A glutamate set among the leucines, valines and phenylalanine of a helix is the most distinctive residue of this site on a Streptomyces acyl carrier protein. A binder has to accommodate that charge along with its greasy surroundings and a largely acidic rim.

Target sequence: MSAMYDRLVDLLVDRFEVDRSEIGPDTRFEDLDMDSLFLVELLLVIQSEFKVDIAEDAATPGDTITAVAELIARESAPAATATTAERA

Starting nanobody (VHH): QVQLQESGGGLVQPGGSLRLSCAASGFNLIPLVDSWVRQAPGEGREWVSSISVRKGKTWYADSVKGRFTIARDNVKNTLYLLMDSLKSDDTAVYYCAKRVRDSSGRKLYYWGQGTQVTVSS

This is the structural model for those sequences.
Amino acid sequence: MSAMYDRLVDLLVDRFEVDRSEIGPDTRFEDLDMDSLFLVELLLVIQSEFKVDIAEDAATPGDTITAVAELIARESAPAATATTAERA
Amino acid sequence: QVQLQESGGGLVQPGGSLRLSCAASGFNLIPLVDSWVRQAPGEGREWVSSISVRKGKTWYADSVKGRFTIARDNVKNTLYLLMDSLKSDDTAVYYCAKRVRDSSGRKLYYWGQGTQVTVSS
Repeated sequence: MSAMYDRLVDLLVDRFEVDRSEIGPDTRFEDLDMDSLFLVELLLVIQSEFKVDIAEDAATPGDTITAVAELIARESAPAATATTAERA
Repeated sequence: QVQLQESGGGLVQPGGSLRLSCAASGFNLIPLVDSWVRQAPGEGREWVSSISVRKGKTWYADSVKGRFTIARDNVKNTLYLLMDSLKSDDTAVYYCAKRVRDSSGRKLYYWGQGTQVTVSS
């Protein structure tokens, strides 16, 4: 599990009162009773806490926790990890 | 069926204070997490603050930390945002959002109508 996945799980448990035992890497937001309206707030909280710019439609209830963690990681990655082509 | 009504907005000078309220009407639902979100004219929405009802923990966006206080009256099921040291950047429509649980255990989410806060010199 990535560090970003762990941070996202912690946020869900702490901020949104999700039971940690209900969360796995293949768990979808809809499995946690999270509809599209809830995801709007979740993505806003993620933007604020993780300092990333994520569109409010970047995730759906059918997405997994892992998929959103990967999205956050891509949007917050330093330039040093963005591409190796610049070094070639 | 469930209605959220924000109030307490208005025009205030920089450095001033306001107290926003969000009253829930309709059915008795078990509150889980309450939040304030704001939207400035022509901009996207921004999360402001949250409170866990059961844990009593509070969270704030960095832009408001130390200036805003989120609170609840659990008897009236009323959410408050106490805003101090207001700045022009705080000008926005403020919405309350409530995540609740119904009698069958289902989690539900409601969003209010909004109240305008204008900070202008």

Numbering runs sequentially along each chain and follows no antibody scheme. Every structure and every shift in binding described here came from computation, and none was checked by experiment. Each mutant made one swap in the incumbent, meaning the best binder design up to that point.

## Mutant 1: Y109K

Y109, in the binder's CDR3, lay against target L37, F38 and E41 and hydrogen-bonded to E41, the glutamate on that helix. With lysine in its place, predicted affinity fell sharply. The complex could not be modelled reliably, so there were no contacts to explain the drop.

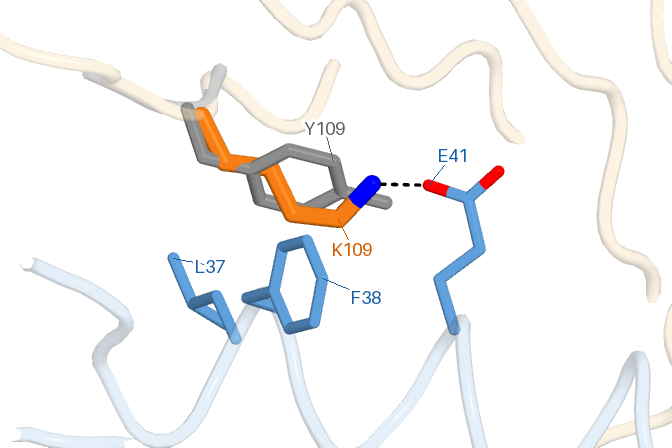
Y109K beside target L37, F38 and E41, with the old side chain gray, the new one orange and target residues blue. The close-ups each come from a single predicted structure, whose polar contacts are dashed; a bond that most other predictions lack is treated as absent in the text.

## Mutant 2: Y109L

Leucine then replaced the same tyrosine over target L37, F38 and E41. This mutant ranked lower, and the starting design remained the incumbent. Leucine touched all three residues, and new contacts appeared elsewhere, but the hydrogen bond to E41 was gone. Hydrophobic contact alone apparently did only part of the tyrosine's job.

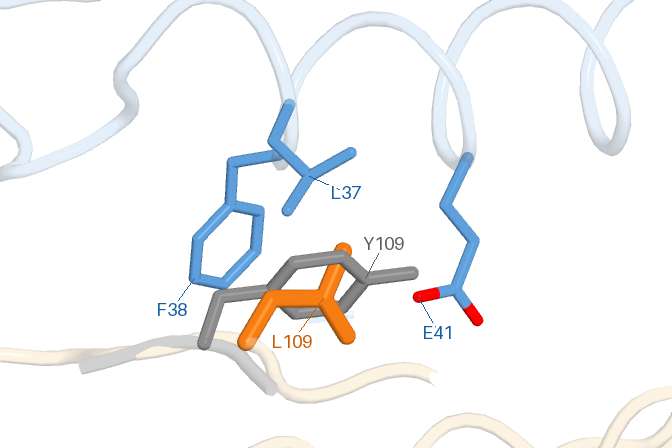
Y109L with target L37, F38 and E41.

## Mutant 3: L32R

The binder's L32, in CDR1, only grazed target E17 before it was swapped for arginine. Predicted affinity was essentially unchanged, and the swap was not kept. The arginine formed a salt bridge with E17, but binder R54 lost its own bridge to E17, and binder K55 lost one to target D14. The gains and losses may simply have cancelled.

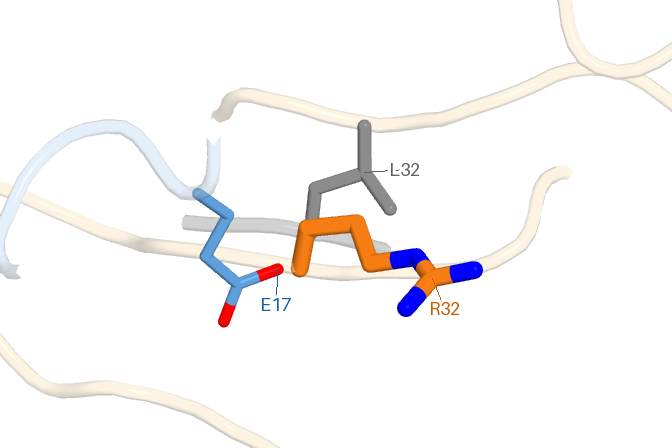
L32R next to target E17.

## Mutant 4: V33Y

Binder V33, also in CDR1, rested on target F16 and E17 and was changed to tyrosine. The result was a better predicted binder and became the incumbent. Y33 kept the contact with F16 and traded E17 for target R15. A broad ring probably covered the phenylalanine and the long arginine side chain better than a short valine could.

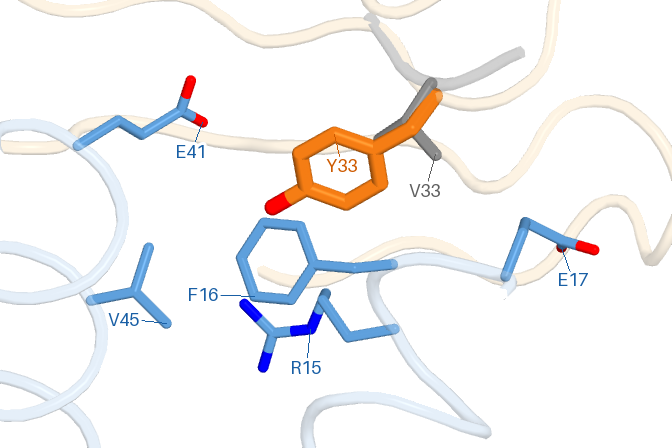
V33Y among target R15, F16, E17, E41 and V45.

## Mutant 5: Y109L

With Y33 in place, leucine again replaced binder Y109, the ring against target L37, F38 and E41. Predicted affinity fell. This time leucine reached only L37 and F38, while binder Y33 slipped off target R15 and CDR3 lost contacts with target D33. The missing hydrogen bond to E41, common to both leucine mutants, was a likely contributor.

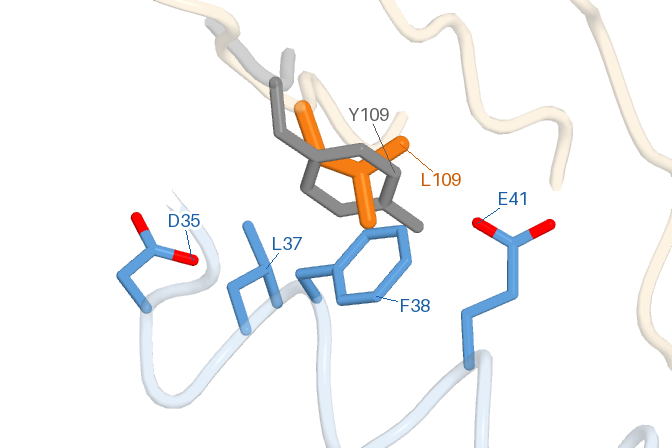
Y109L with target D35, L37, F38 and E41.

## Mutant 6: Y109K

Lysine was also retried in the Y33 background, removing the tyrosine's packing on the target helix and its hydrogen bond to E41. It ranked below the incumbent. K109 touched target L37 and F38 and formed a salt bridge with E41. Even with that charge pair, a flexible chain seemed a poor substitute for a rigid ring, perhaps because a partly buried lysine is costly to strip of water.

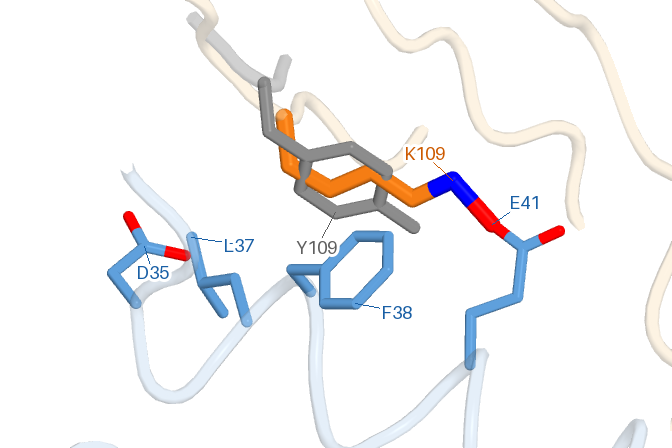
Y109K near target D35, L37, F38 and E41.

## Mutant 7: Y33K

Binder Y33, lying on target R15 and F16, was swapped for lysine. The swap was predicted to be damaging. Lysine kept both neighbors and added a salt bridge to target E41, while binder R99 lost a hydrogen bond to the backbone of target D33. The new charge pair presumably did not repay the loss of the aromatic surface.

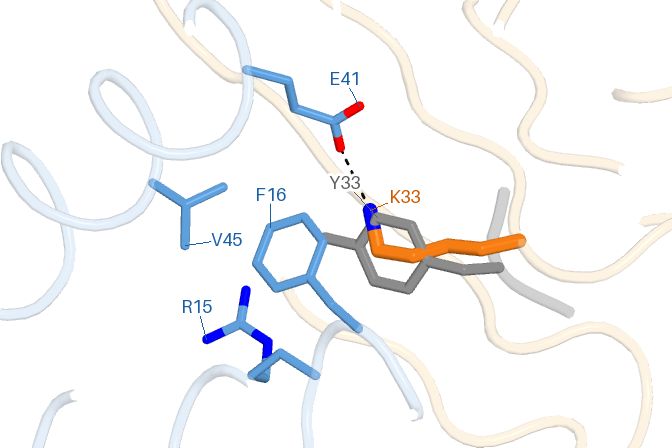
Y33K with target R15, F16, E41 and V45.

## Mutant 8: Y109W

Tryptophan took the place of binder Y109 against target L37, F38 and E41. This was a much poorer predicted binder. The indole touched the same three residues without hydrogen-bonding to E41. Binder Y33 also shifted from target R15 to F38, and binder R99 lost its bond to the backbone of target L32, which suggested that the larger ring crowded its neighbors.

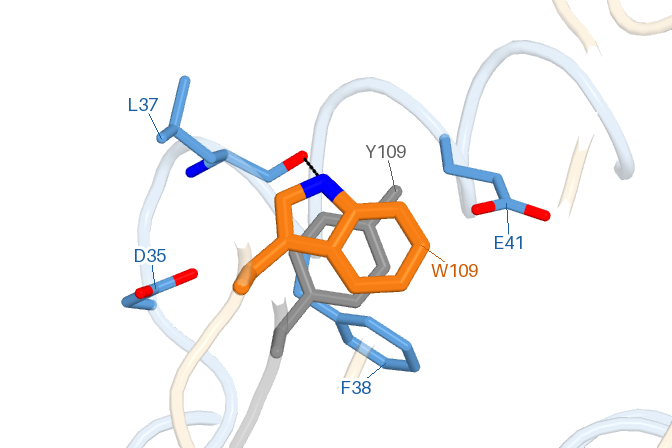
Y109W alongside target D35, L37, F38 and E41.

## Mutant 9: S35R

S35, a small CDR1 residue hydrogen-bonded to target E41, was changed to arginine. The mutant ranked far lower. No trustworthy arrangement of the complex emerged, so the cause remained uncertain. One possibility is that a spot where serine already reached the glutamate had no room for arginine, however suitable its charge.

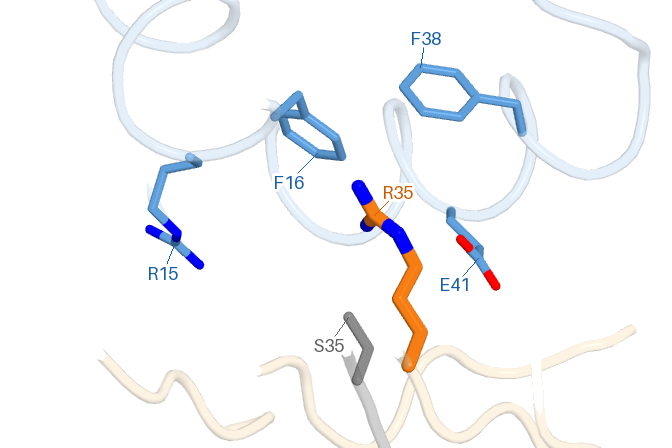
S35R with target R15, F16, F38 and E41.

## Mutant 10: Y109F

Phenylalanine at binder position 109 removed only the hydroxyl that bonded to target E41. Predicted affinity dropped. The ring still sat on target L37, F38 and E41, though binder R99 lost its bond to the backbone of target L32. This was the cleanest evidence that the hydroxyl mattered: tyrosine appeared to suit the helix by covering its hydrophobic residues while donating a hydrogen bond to its acid.

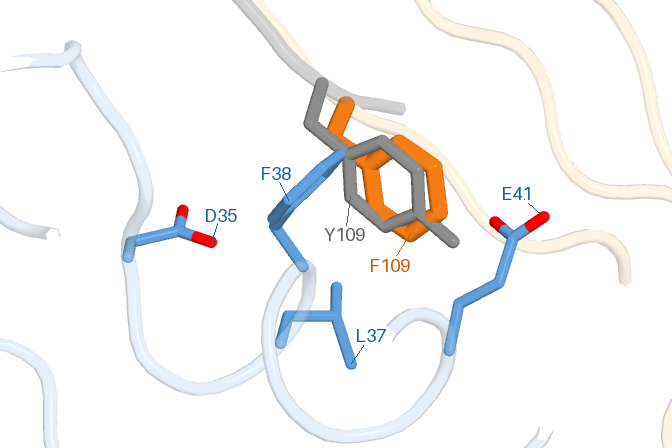
Y109F beside target D35, L37, F38 and E41.

## Mutant 11: S52N

In CDR2, binder S52 hydrogen-bonded to target E17 and was swapped for asparagine. Predicted affinity rose, and N52 joined Y33 in the incumbent. Asparagine kept the bond to E17 and added one to the backbone of target R15, while binder K55 gained one to the backbone of target D14. The longer amide, able both to donate and to accept, probably tied CDR2 more closely to this stretch.

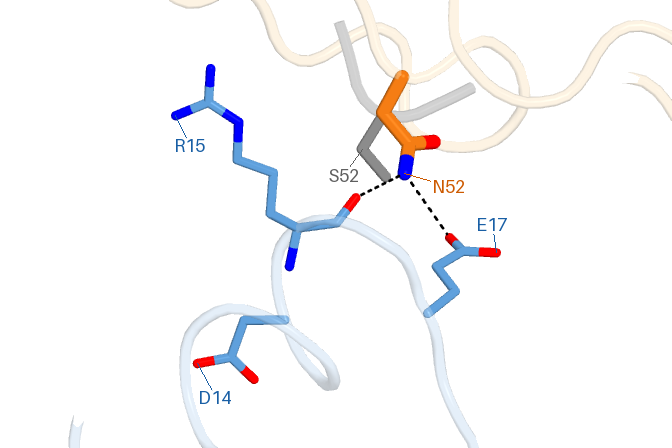
S52N with target D14, R15 and E17.

## Mutant 12: W59L

Binder W59, a CDR2 residue leaning on target R15, was replaced by leucine. The swap was predicted to be severely damaging. Leucine still touched R15, but the backbone hydrogen bonds just gained by binder N52 and K55 disappeared, although binder Y33 picked up target E41. The flat indole likely offered the arginine a surface that leucine could not match.

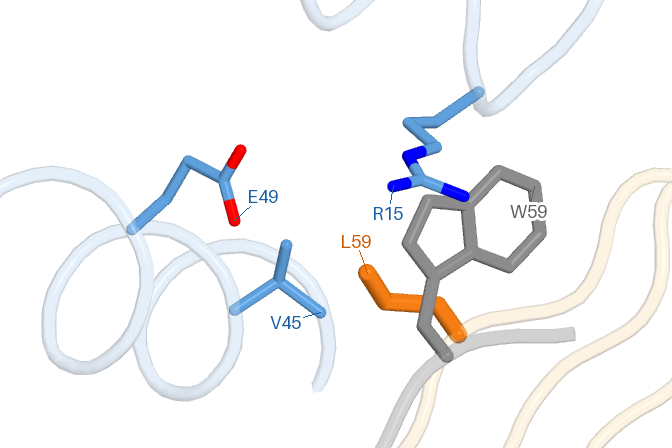
W59L near target R15, V45 and E49.

## Mutant 13: N52T

Threonine replaced binder N52, which bonded to target E17 and the backbone of R15. This gave a poorer predicted binder. Threonine touched E17 but made neither hydrogen bond. Binder R54 also lost its salt bridge to E17, and binder K55 its bond to the target D14 backbone. The short, branched side chain seemed unable to support the surrounding polar network.

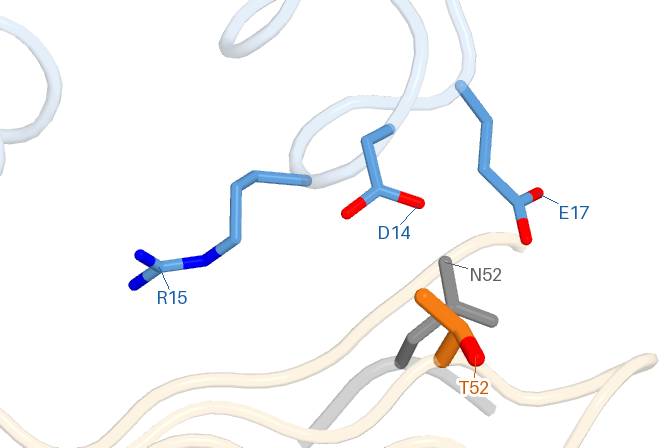
N52T beside target D14, R15 and E17.

## Mutant 14: K107R

K107, in the binder's CDR3, touched only target D33 and was changed to arginine. The swap was predicted to be advantageous and was carried forward with Y33 and N52. R107 formed salt bridges with target E22 and D33, lay against target L32 and D33, and made a backbone hydrogen bond with D33. Binder Y33 and V37 also reached target E41, Y33 with a hydrogen bond. Since the charge was unchanged, the gain probably came from the reach and breadth of the guanidinium group, which can engage two acids at once.

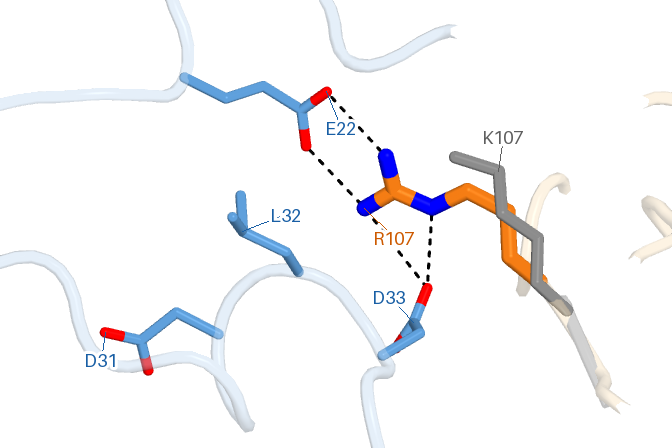
K107R among target E22, D31, L32 and D33.

## Mutant 15: Y33Q

Binder Y33 now covered target R15, F16 and E41 and hydrogen-bonded to E41. When glutamine replaced it, predicted affinity fell steeply. Q33 made only a hydrogen bond to the R15 backbone, and binder N52 lost its bonds to the backbone of target D14 and R15. Binder R99 picked up F16 and E41, but this apparently could not make up for the missing ring.

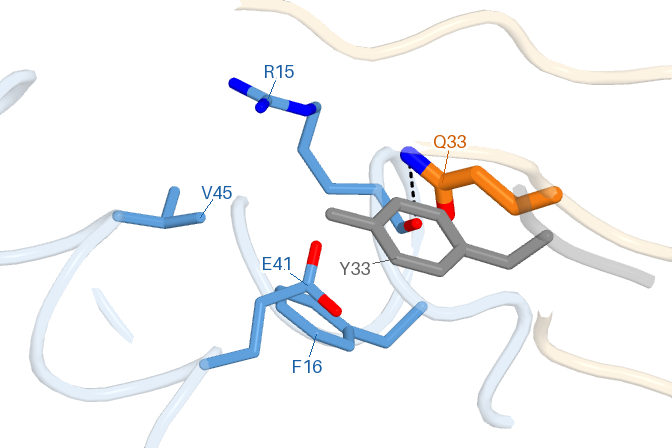
Y33Q with target R15, F16, E41 and V45.

## Mutant 16: Y33V

This swap restored the binder's original valine, taking the tyrosine off target R15, F16 and E41. The mutant ranked far below the incumbent. Valine merely brushed target R15 and E17, binder V37 lost contact with E41, and binder N52 lost its bond to the R15 backbone. As with glutamine, the losses suggested that Y33 both filled space and helped position its neighbors.

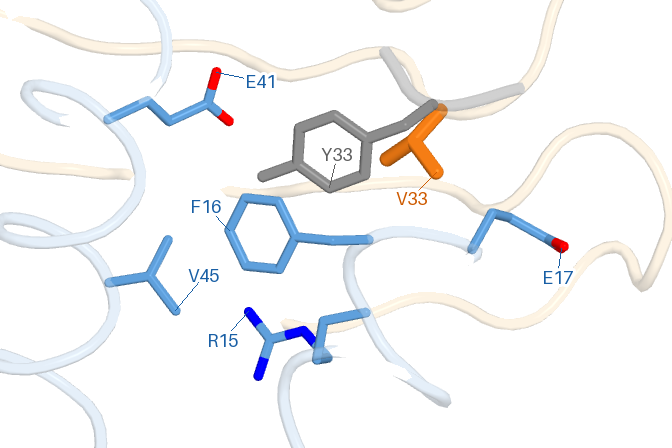
Y33V near target R15, F16, E17, E41 and V45.

## Mutant 17: W59L

Leucine was tried again at binder W59, which in the R107 background rested on target D14 as well as R15. It made a far poorer predicted binder. L59 kept only R15, and binder W47 lost contact with target E49. The side effects differed between the two W59L mutants, so the loss of the large ring itself was the likeliest shared cause.

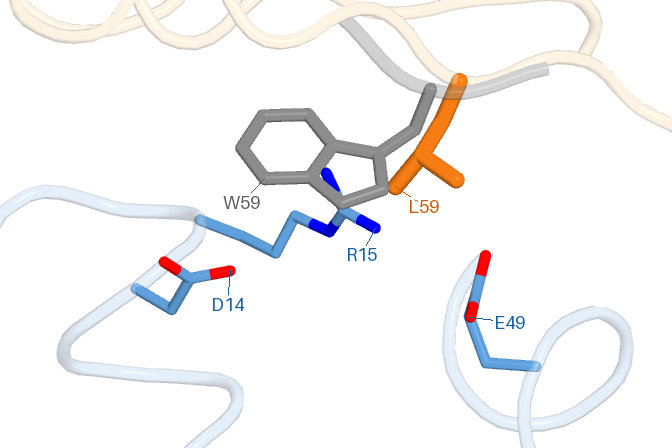
W59L with target D14, R15 and E49.

## What the predictions favored

The best design carried V33Y, S52N and K107R. It was a far better predicted binder than the starting nanobody, and its interface was modelled with confidence.

Its sequence: QVQLQESGGGLVQPGGSLRLSCAASGFNLIPLYDSWVRQAPGEGREWVSSINVRKGKTWYADSVKGRFTIARDNVKNTLYLLMDSLKSDDTAVYYCAKRVRDSSGRRLYYWGQGTQVTVSS

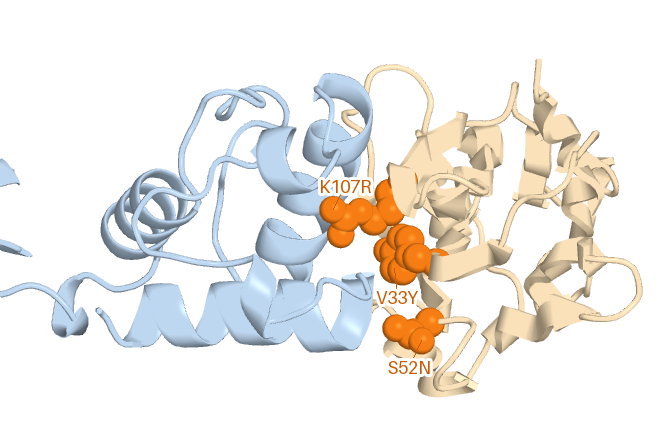
The whole final complex, with the target pale blue, the binder pale orange and the side chains changed by V33Y, S52N and K107R as orange spheres.

Around target E41, the predictions favored neutral hydrogen-bond donors: binder Y33, S35 and Y109. The tyrosines also covered the adjoining target surface, Y33 over R15 and F16, and Y109 over L37 and F38. In CDR2, the preference was for asparagine at 52, bonding to both target E17 and the nearby backbone, and for tryptophan at 59, against target D14 and R15.

Positive charge was favored at the acidic rim, where arginine at binder position 107 spanned target E22 and D33. Binder R54, K55 and K57 paired with other rim acids, R99 bonded to the target backbone, and framework R45, W47 and W111 lay along the helix, though none of these was varied.

The predictions argued against putting lysine or arginine next to target E41 merely to pair its charge, giving up the rings at binder positions 33 and 59, shortening N52, or replacing Y109 even with another aromatic. They favored rings and hydroxyls at the center of this site, with long basic side chains around its edge.